# Redesigning a minibinder against a bacterial macro domain

Target, a bacterial macro domain-containing protein: MDALAHGCNCAGAMGRGIAVEFKRRWPQMYEEYRARCRSGELTLGKVFPWQTEDRWIYNLGTQAHWRTRAELTAVVSSVELMLTHAAEHGVRSIAMPRIAAGLGGLEWHDVEAAIAPAVAAHEITVVVYQLP

Starting binder, 88 residues: LTEKKRQALKKARIELQIAEAALDIAEKLRENGIDVAGVIATGSVKVPDFDFAKYEDEYFDDEDFDEDYENVPFTATIEILGGRISAR

Co-folded model of the target and the binder:
Amino acid sequence: MDALAHGCNCAGAMGRGIAVEFKRRWPQMYEEYRARCRSGELTLGKVFPWQTEDRWIYNLGTQAHWRTRAELTAVVSSVELMLTHAAEHGVRSIAMPRIAAGLGGLEWHDVEAAIAPAVAAHEITVVVYQLP
Amino acid sequence: LTEKKRQALKKARIELQIAEAALDIAEKLRENGIDVAGVIATGSVKVPDFDFAKYEDEYFDDEDFDEDYENVPFTATIEILGGRISAR
């Protein structure tokens, strides 16, 4: 079992970055994501897991709103929750972008350092891809 | 659709394709007991534009959608964090 992950705002929009493609590919996931934003279930530091036919998708609550910067504590907390869920569901590999960097406004080196202890605590392979 | 939006949609499509390829790479490395810190992938990807209409929340003219998308060059850095890839 493997998974895809990406950073999300908690205001209910997938209109920028890779999130646009997640919305296109899994529109039912997007509707649930939006509902969880409206209800307050998806907030900074939380994760919304979605199961597709063949993998999990982790929607990480890293930004309060699409116009705000990602928050490092929320990135760490959401990654920890993701890894806990992934371990419980037999997920062995997770691919994600450099979350919270770029559009999120954080420096990737800081994000990577902050999540390293959580990643090291699990036997899950986290694969981080970057396109320029 | 503006050209800026068109390029952003194309990039998002490519990024997700790369994400899925990265999972396949990680699996192959694990299957063969290869323990690496990362991979740099350079190449091109054929990006079909047939799904451009899926962004219809924001109407656009689809006559322009596939002119330059047949082989899109890319360079991707794929970092392998944590995990005991060779533990299996």

The binder's first helix lies across a hydrophobic target surface that includes Leu4, Ile18, Phe22, Tyr129 and Leu131, bordered by charged Glu21, Arg25 and Arg55. Its third strand and the following loop pair with the target backbone between Val126 and Gln130.

All structures here are computed models of target and binder together, so every outcome is a prediction, not a measurement. Each variant is built from and compared with the current lead, the best binder so far.

## Variant 1

What happens on changing isoleucine 18 to valine, threonine 75 to serine and glutamate 79 to lysine? The binder's helical Ile18 touches target Tyr129 and Leu131. In its third strand, Thr75 makes only glancing contact, while Glu79 pairs with target Arg98 and Trp108 near like-charged Glu112.

Prediction: The ranking is about the same, and the starting design stays. Val18 keeps its partners, Ser75 meets target Pro132, and Lys79 pairs with Glu112, perhaps trading one salt bridge for an equivalent.

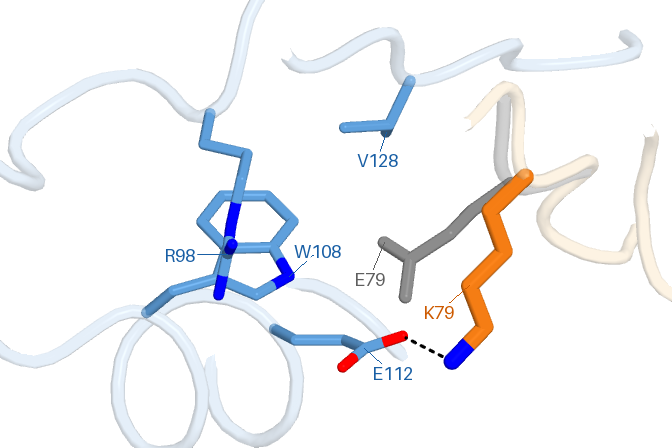
Glutamate 79 to lysine, with the old side chain gray, the new one orange, and target Arg98, Trp108, Glu112 and Val128 blue. Each close-up shows one of several predicted models, with close polar atoms joined by dashes; a bond that most other predictions lack is treated as absent in the text.

## Variant 2

How does alanine 12 to phenylalanine fare, at a helix position that grazes target Gly17, Ile18 and Glu21?

Prediction: It ranks worse and is dropped. The ring rests on target Gly17, Ile18 and Val20, but binder Ile18 loses target Tyr129, suggesting that the bulk nudges the helix.

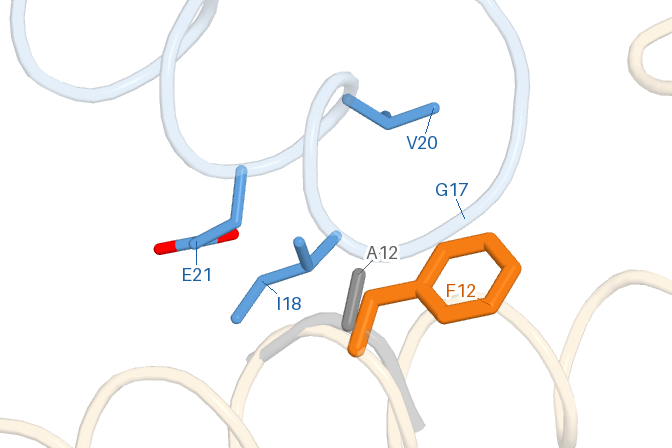
Alanine 12 to phenylalanine, beside target Gly17, Ile18, Val20 and Glu21.

## Variant 3

What about lysine 54 to arginine, at a loop position with no lasting target contact?

Prediction: Essentially nothing changes, and the current lead stays. Arginine keeps the positive charge and likewise finds no steady partner.

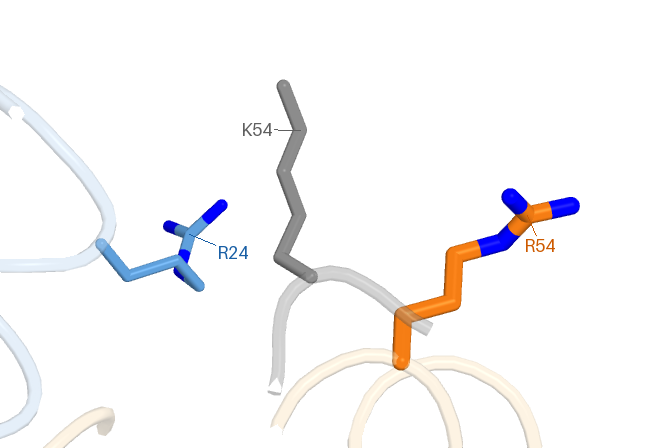
Lysine 54 to arginine, with target Arg24.

## Variant 4

What follows from arginine 13 to methionine and leucine 16 to isoleucine, both in the helix? Arg13 forms a salt bridge with target Glu21, and Leu16 nestles among target Ile18, Glu21, Phe22, Arg25 and Trp26.

Prediction: Predicted affinity falls, and neither is kept. Uncharged Met13 loses the salt bridge, while Ile16 gains target Leu4 but leaves Trp26. Either loss could be responsible.

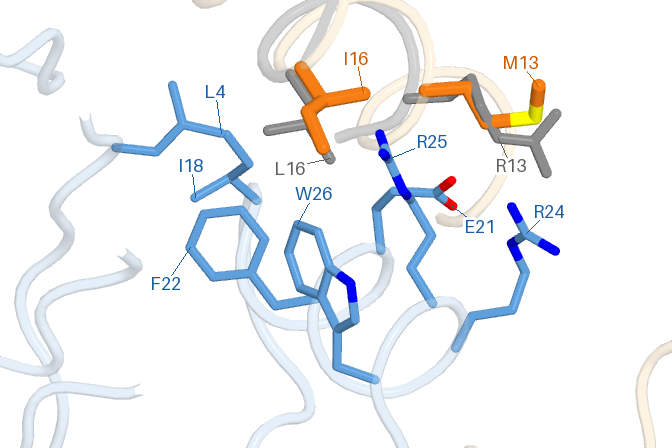
Arginine 13 to methionine and leucine 16 to isoleucine, with target residues including Leu4, Glu21 and Trp26.

## Variant 5

Does glutamate 79 to aspartate matter, given the strand residue's bonds to target Arg98 and Trp108?

Prediction: The variant ranks about level and is not adopted. The shorter acid keeps the Arg98 salt bridge without the Trp108 hydrogen bond, which therefore seems dispensable.

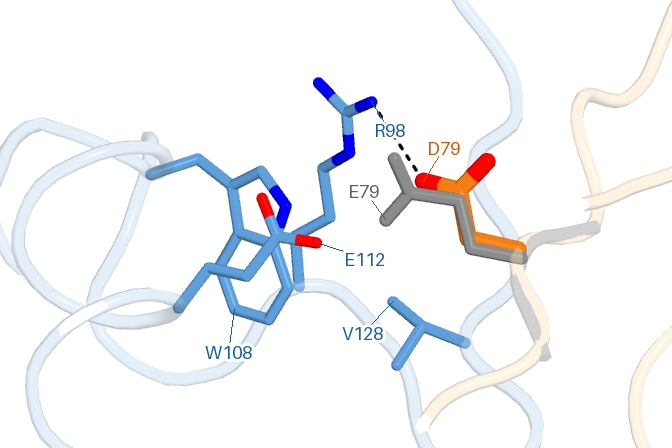
Glutamate 79 to aspartate, with target Arg98, Trp108, Glu112 and Val128.

## Variant 6

How does serine 44 to glutamine fare, at a second-strand position with no steady target partner?

Prediction: It brings a predicted gain and becomes the current lead. Gln44 hydrogen-bonds to target Gln130, probably thanks to its longer reach. The binder shifts, bringing its Leu23 against target Ala3 and Arg55 while its third strand gives up bonds to Gln130 and Arg98.

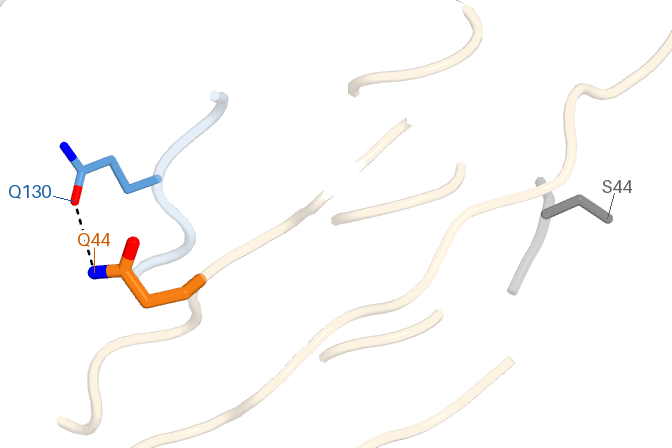
Serine 44 to glutamine beside target Gln130, with the old binder overlaid on the new pose.

## Variant 7

What comes of leucine 16 to methionine and phenylalanine 60 to leucine? Helical Leu16 sits in the patch around target Phe22, while loop residue Phe60 touches target Val20 and bonds to the Gly15 backbone.

Prediction: There is no clear difference, and the current lead stays. Met16 retains target Glu21, Phe22 and Trp26, but Leu60 disengages. The shifted binder gains contacts with target Leu131, which may compensate.

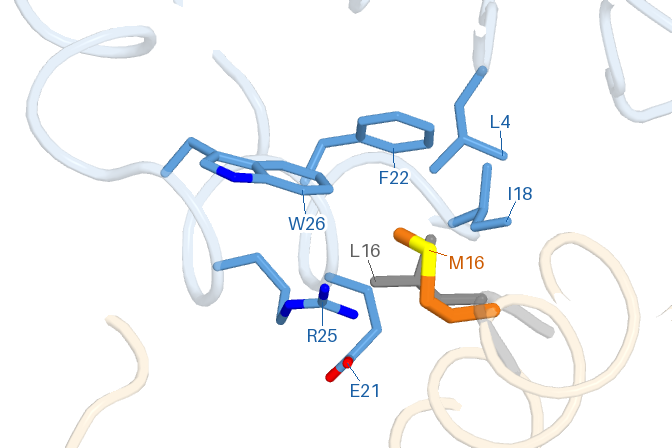
Leucine 16 to methionine, with target residues including Glu21, Phe22 and Trp26.

## Variant 8

What about leucine 23 to threonine, isoleucine 40 to valine and valine 45 to lysine? Helical Leu23 lies against target Leu4, Ile94 and Ala95, loop residue Ile40 meets target Ile115 and Val119, and strand residue Val45 brushes target Pro132.

Prediction: The predicted loss is large, with no reliable placement of the binder, and the variant is discarded. Shrinking two hydrophobic contacts while adding a charge is a plausible cause, though no change is isolated.

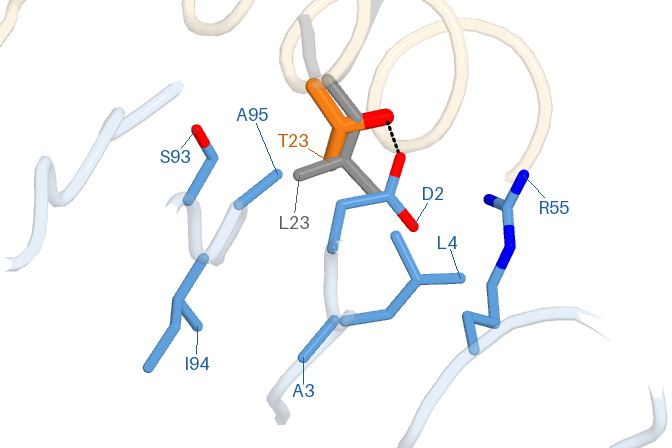
Leucine 23 to threonine, with target residues including Leu4, Ile94 and Ala95.

## Variant 9

What do alanine 37 to serine and aspartate 68 to phenylalanine do? First-strand Ala37 touches target Glu123 and Ile124, while loop residue Asp68 hardly reaches target Arg24.

Prediction: The pair is computed to be unfavorable and is dropped. Neither new residue holds a contact, and the repositioned binder loses the backbone bond from its Gly38 to target Ile124. Polar serine may suit this spot less well, but either change could be responsible.

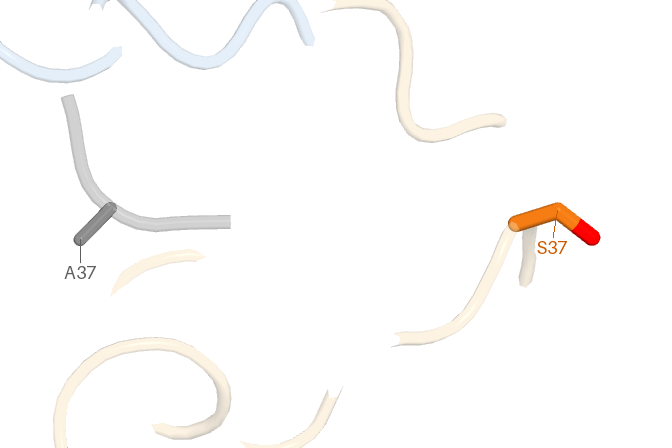
Alanine 37 to serine, with the old binder overlaid on the new pose.

## Variant 10

How do isoleucine 18 to alanine, glycine 38 to leucine and phenylalanine 65 to tyrosine fare? The binder's helical Ile18 touches target Tyr129. In its loops, Gly38 bonds to the target Ile124 backbone and Phe65 has no partner.

Prediction: The variant ranks worse and is set aside. Ala18 still reaches Tyr129, and Tyr65 remains free. Leu38 meets target Ala116 and Val126 but loses the backbone bond as the binder shifts, so glycine's flexibility may matter here.

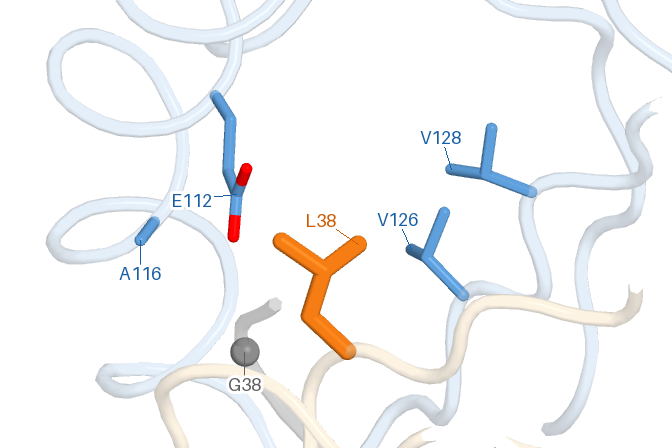
Glycine 38 to leucine near target Glu112, Ala116, Val126 and Val128, with the old binder overlaid on the new pose.

## Variant 11

What follows from valine 45 to leucine, where the second strand skims target Gln130 and Pro132?

Prediction: Predicted affinity falls, so valine stays. Leu45 finds no steady contact, and the binder moves, loosening its Leu23 and Ala37 contacts. Valine's branching close to the backbone probably suits a strand better.

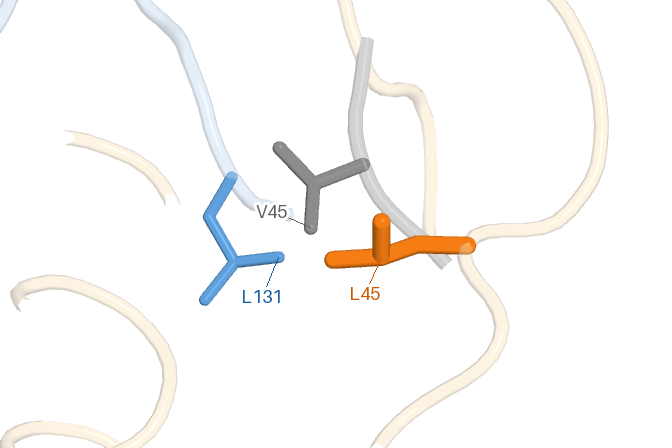
Valine 45 to leucine near target Leu131, with the old binder overlaid on the new pose.

## Variant 12

What comes of threonine 42 to isoleucine and aspartate 49 to glycine? Second-strand Thr42 grazes target Val128, and loop residue Asp49 has no lasting contact.

Prediction: Predicted affinity rises, and both enter the current lead. Ile42 lies against target Val127 and Tyr129 and forms backbone bonds with Val128 and Gln130, while Gly49 stays free. A hydrophobic, strand-favoring residue plausibly improves the pairing, though the two changes are not separated.

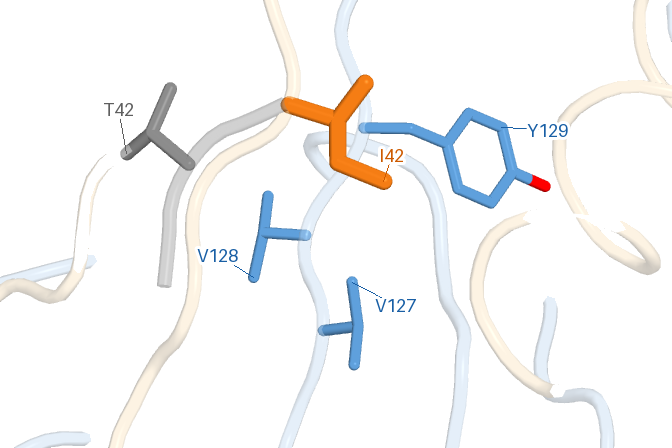
Threonine 42 to isoleucine beside target Val127, Val128 and Tyr129, with the old binder overlaid on the new pose.

## Variant 13

What do arginine 30 to glycine, isoleucine 40 to glutamine and phenylalanine 60 to asparagine do? Helical Arg30 hydrogen-bonds to target Ser93. In the loops, Ile40 touches target Thr125 and Val127, and Phe60 touches target Gly15 and Val20.

Prediction: The variant ranks far worse, yields no trustworthy complex and is discarded. Glycine may weaken the helix while the polar replacements remove hydrophobic packing, but their individual effects are unknown.

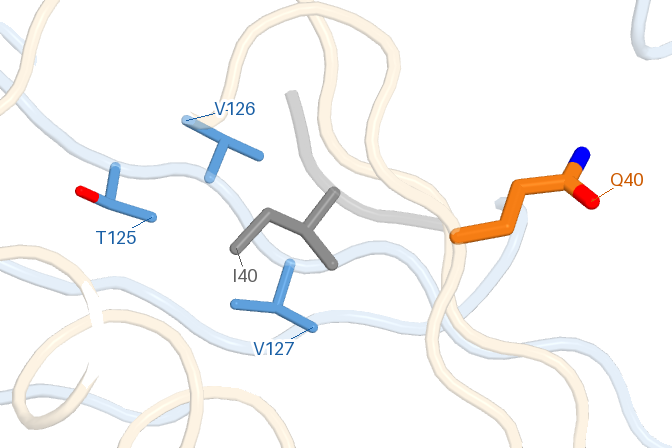
Isoleucine 40 to glutamine near target Thr125, Val126 and Val127, with the variant overlaid on the earlier pose.

## Variant 14

Does glycine 43 to methionine matter, at a second-strand position only just touching target Gln130?

Prediction: The ranking holds about steady, and the current lead stays. Met43 forms backbone bonds with target Val128 and Gln130 and covers Tyr129. Losses elsewhere, including binder Gly38's bond to target Val126, may offset this.

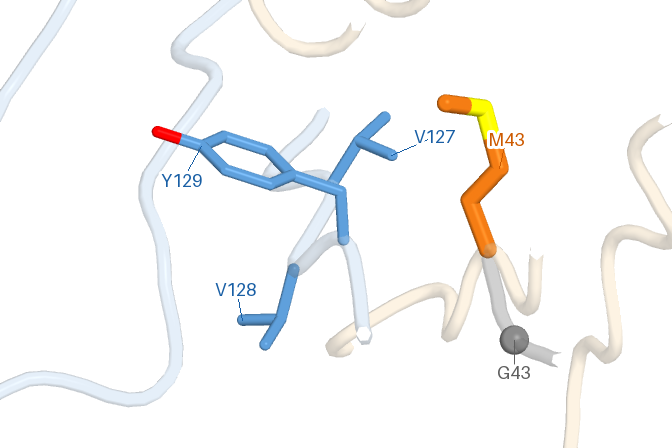
Glycine 43 to methionine beside target Val127, Val128 and Tyr129, with the old binder overlaid on the new pose.

## Variant 15

What about aspartate 61 to glutamate, in a loop whose backbone hydrogen-bonds to target Lys23?

Prediction: The result is neutral, and the change is not kept. Glu61 makes the same backbone bond, which presumably gains nothing from a longer side chain.

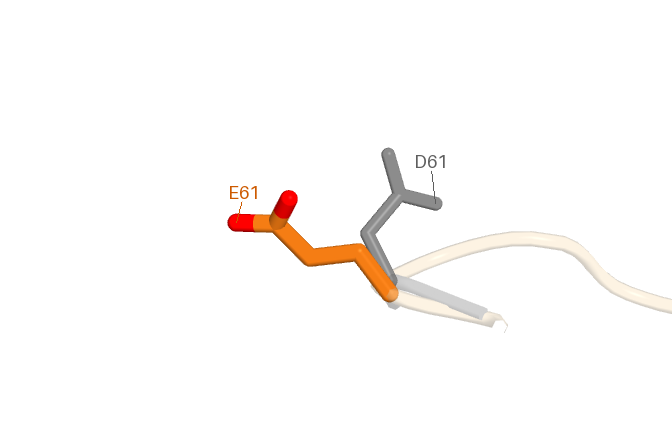
Aspartate 61 to glutamate in close-up.

## Variant 16

How do aspartate 35 to asparagine, glycine 43 to methionine and aspartate 61 to glutamate fare? First-strand Asp35 has no steady partner, Gly43 grazes target Gln130, and Asp61 bonds to target Lys23.

Prediction: The combination is computed to be favorable and becomes the current lead. Met43 again pairs with the target strand and covers Tyr129, Glu61 keeps its bond, and Asn35 stays free. These contacts do not explain why the three together outrank Met43 alone.

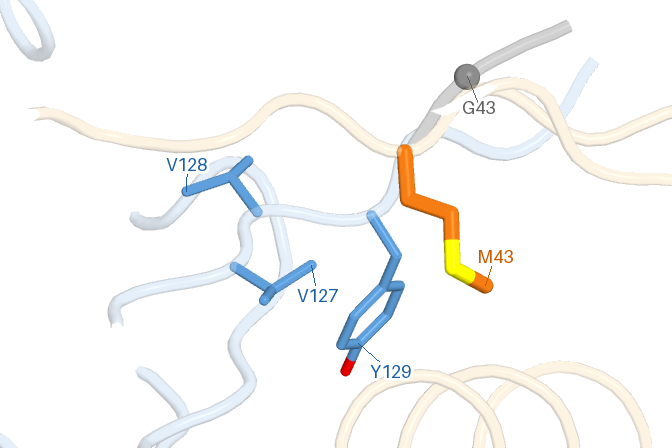
Glycine 43 to methionine with target Val127, Val128 and Tyr129, the old binder superimposed on the new pose.

## Variant 17

What follows from methionine 43 to glycine, at the strand position now engaging target Val128, Tyr129 and Gln130?

Prediction: The reversal gives a predicted loss, so methionine stays. Gly43 loses the backbone bonds and the Tyr129 contact, and binder Arg13 loses its salt bridge. Methionine thus appears to help alongside Asn35 and Glu61, despite being neutral without them.

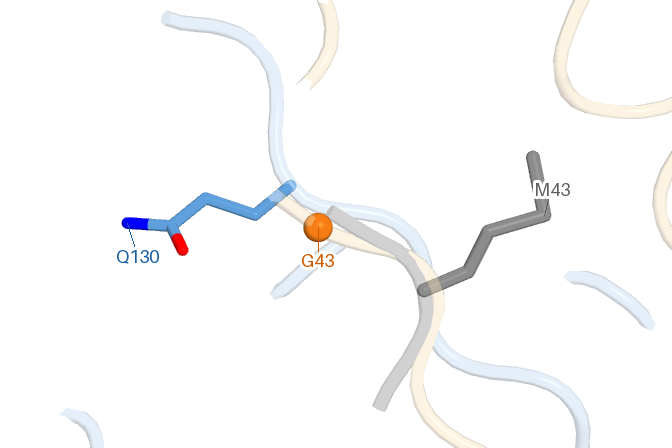
Methionine 43 to glycine near target Gln130, with the old binder overlaid on the new pose.

## Variant 18

What comes of phenylalanine 52 to leucine and glutamate 61 to phenylalanine, both in loops? Phe52 rests on target Leu131 and Pro132, and the Glu61 backbone bonds to target Lys23.

Prediction: The pair ranks worse and is dropped. Leu52 keeps only Leu131, and Phe61 loses the Lys23 bond. Reduced packing, a disturbed loop or both could account for it.

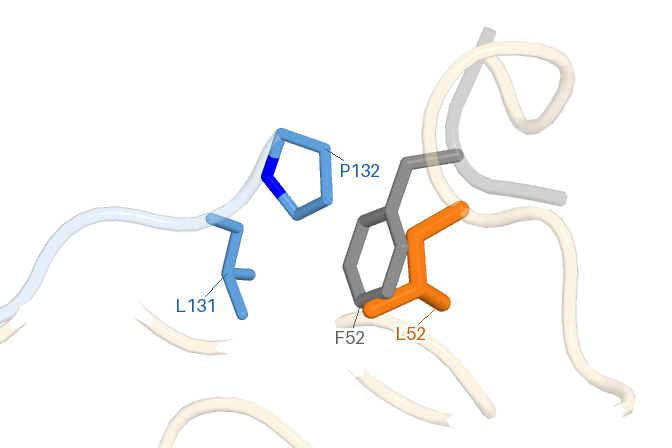
Phenylalanine 52 to leucine, beside target Leu131 and Pro132.

## Which design leads overall?

Variant 16 ranks far better than the start, with a confidently modeled interface. It carries Asn35, Ile42, Met43, Gln44, Gly49 and Glu61.

Final binder: LTEKKRQALKKARIELQIAEAALDIAEKLRENGINVAGVIAIMQVKVPGFDFAKYEDEYFEDEDFDEDYENVPFTATIEILGGRISAR

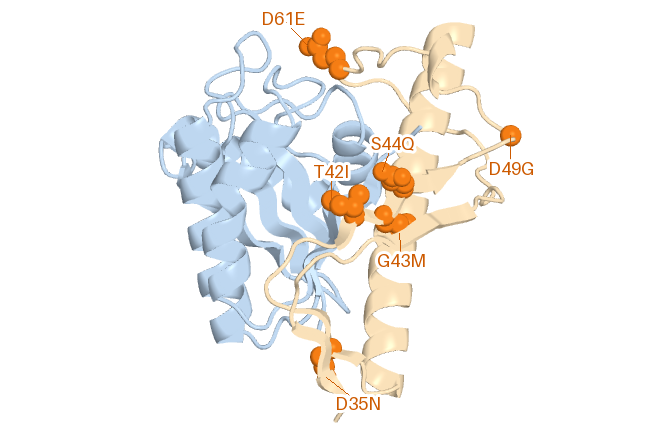
The final complex, with the target pale blue, the binder pale orange and side chains that differ from the start as orange spheres.

## What does this target want from a binder?

The predictions favor a binder strand, positions 41 to 45, paired with the target backbone from Val126 to Gln130. The best version has hydrophobic Ile42 and Met43, a long polar Gln44 reaching target Gln130, and compact Val45.

The favored helix places Leu16 by target Trp26 and Leu23 by target Leu4 and Ile94, flanked by salt bridges from binder Arg13 to target Glu21 and binder Glu20 to target Arg25 and Arg55. Binder Ile40 and Phe52 add hydrophobic packing.

The predictions disfavor phenylalanine at binder position 12, leucine at 45 and, in the final design, glycine at 43. Less certainly, because the changes come in groups, they argue against bulk at 38 and smaller or polar residues at 23 and 40.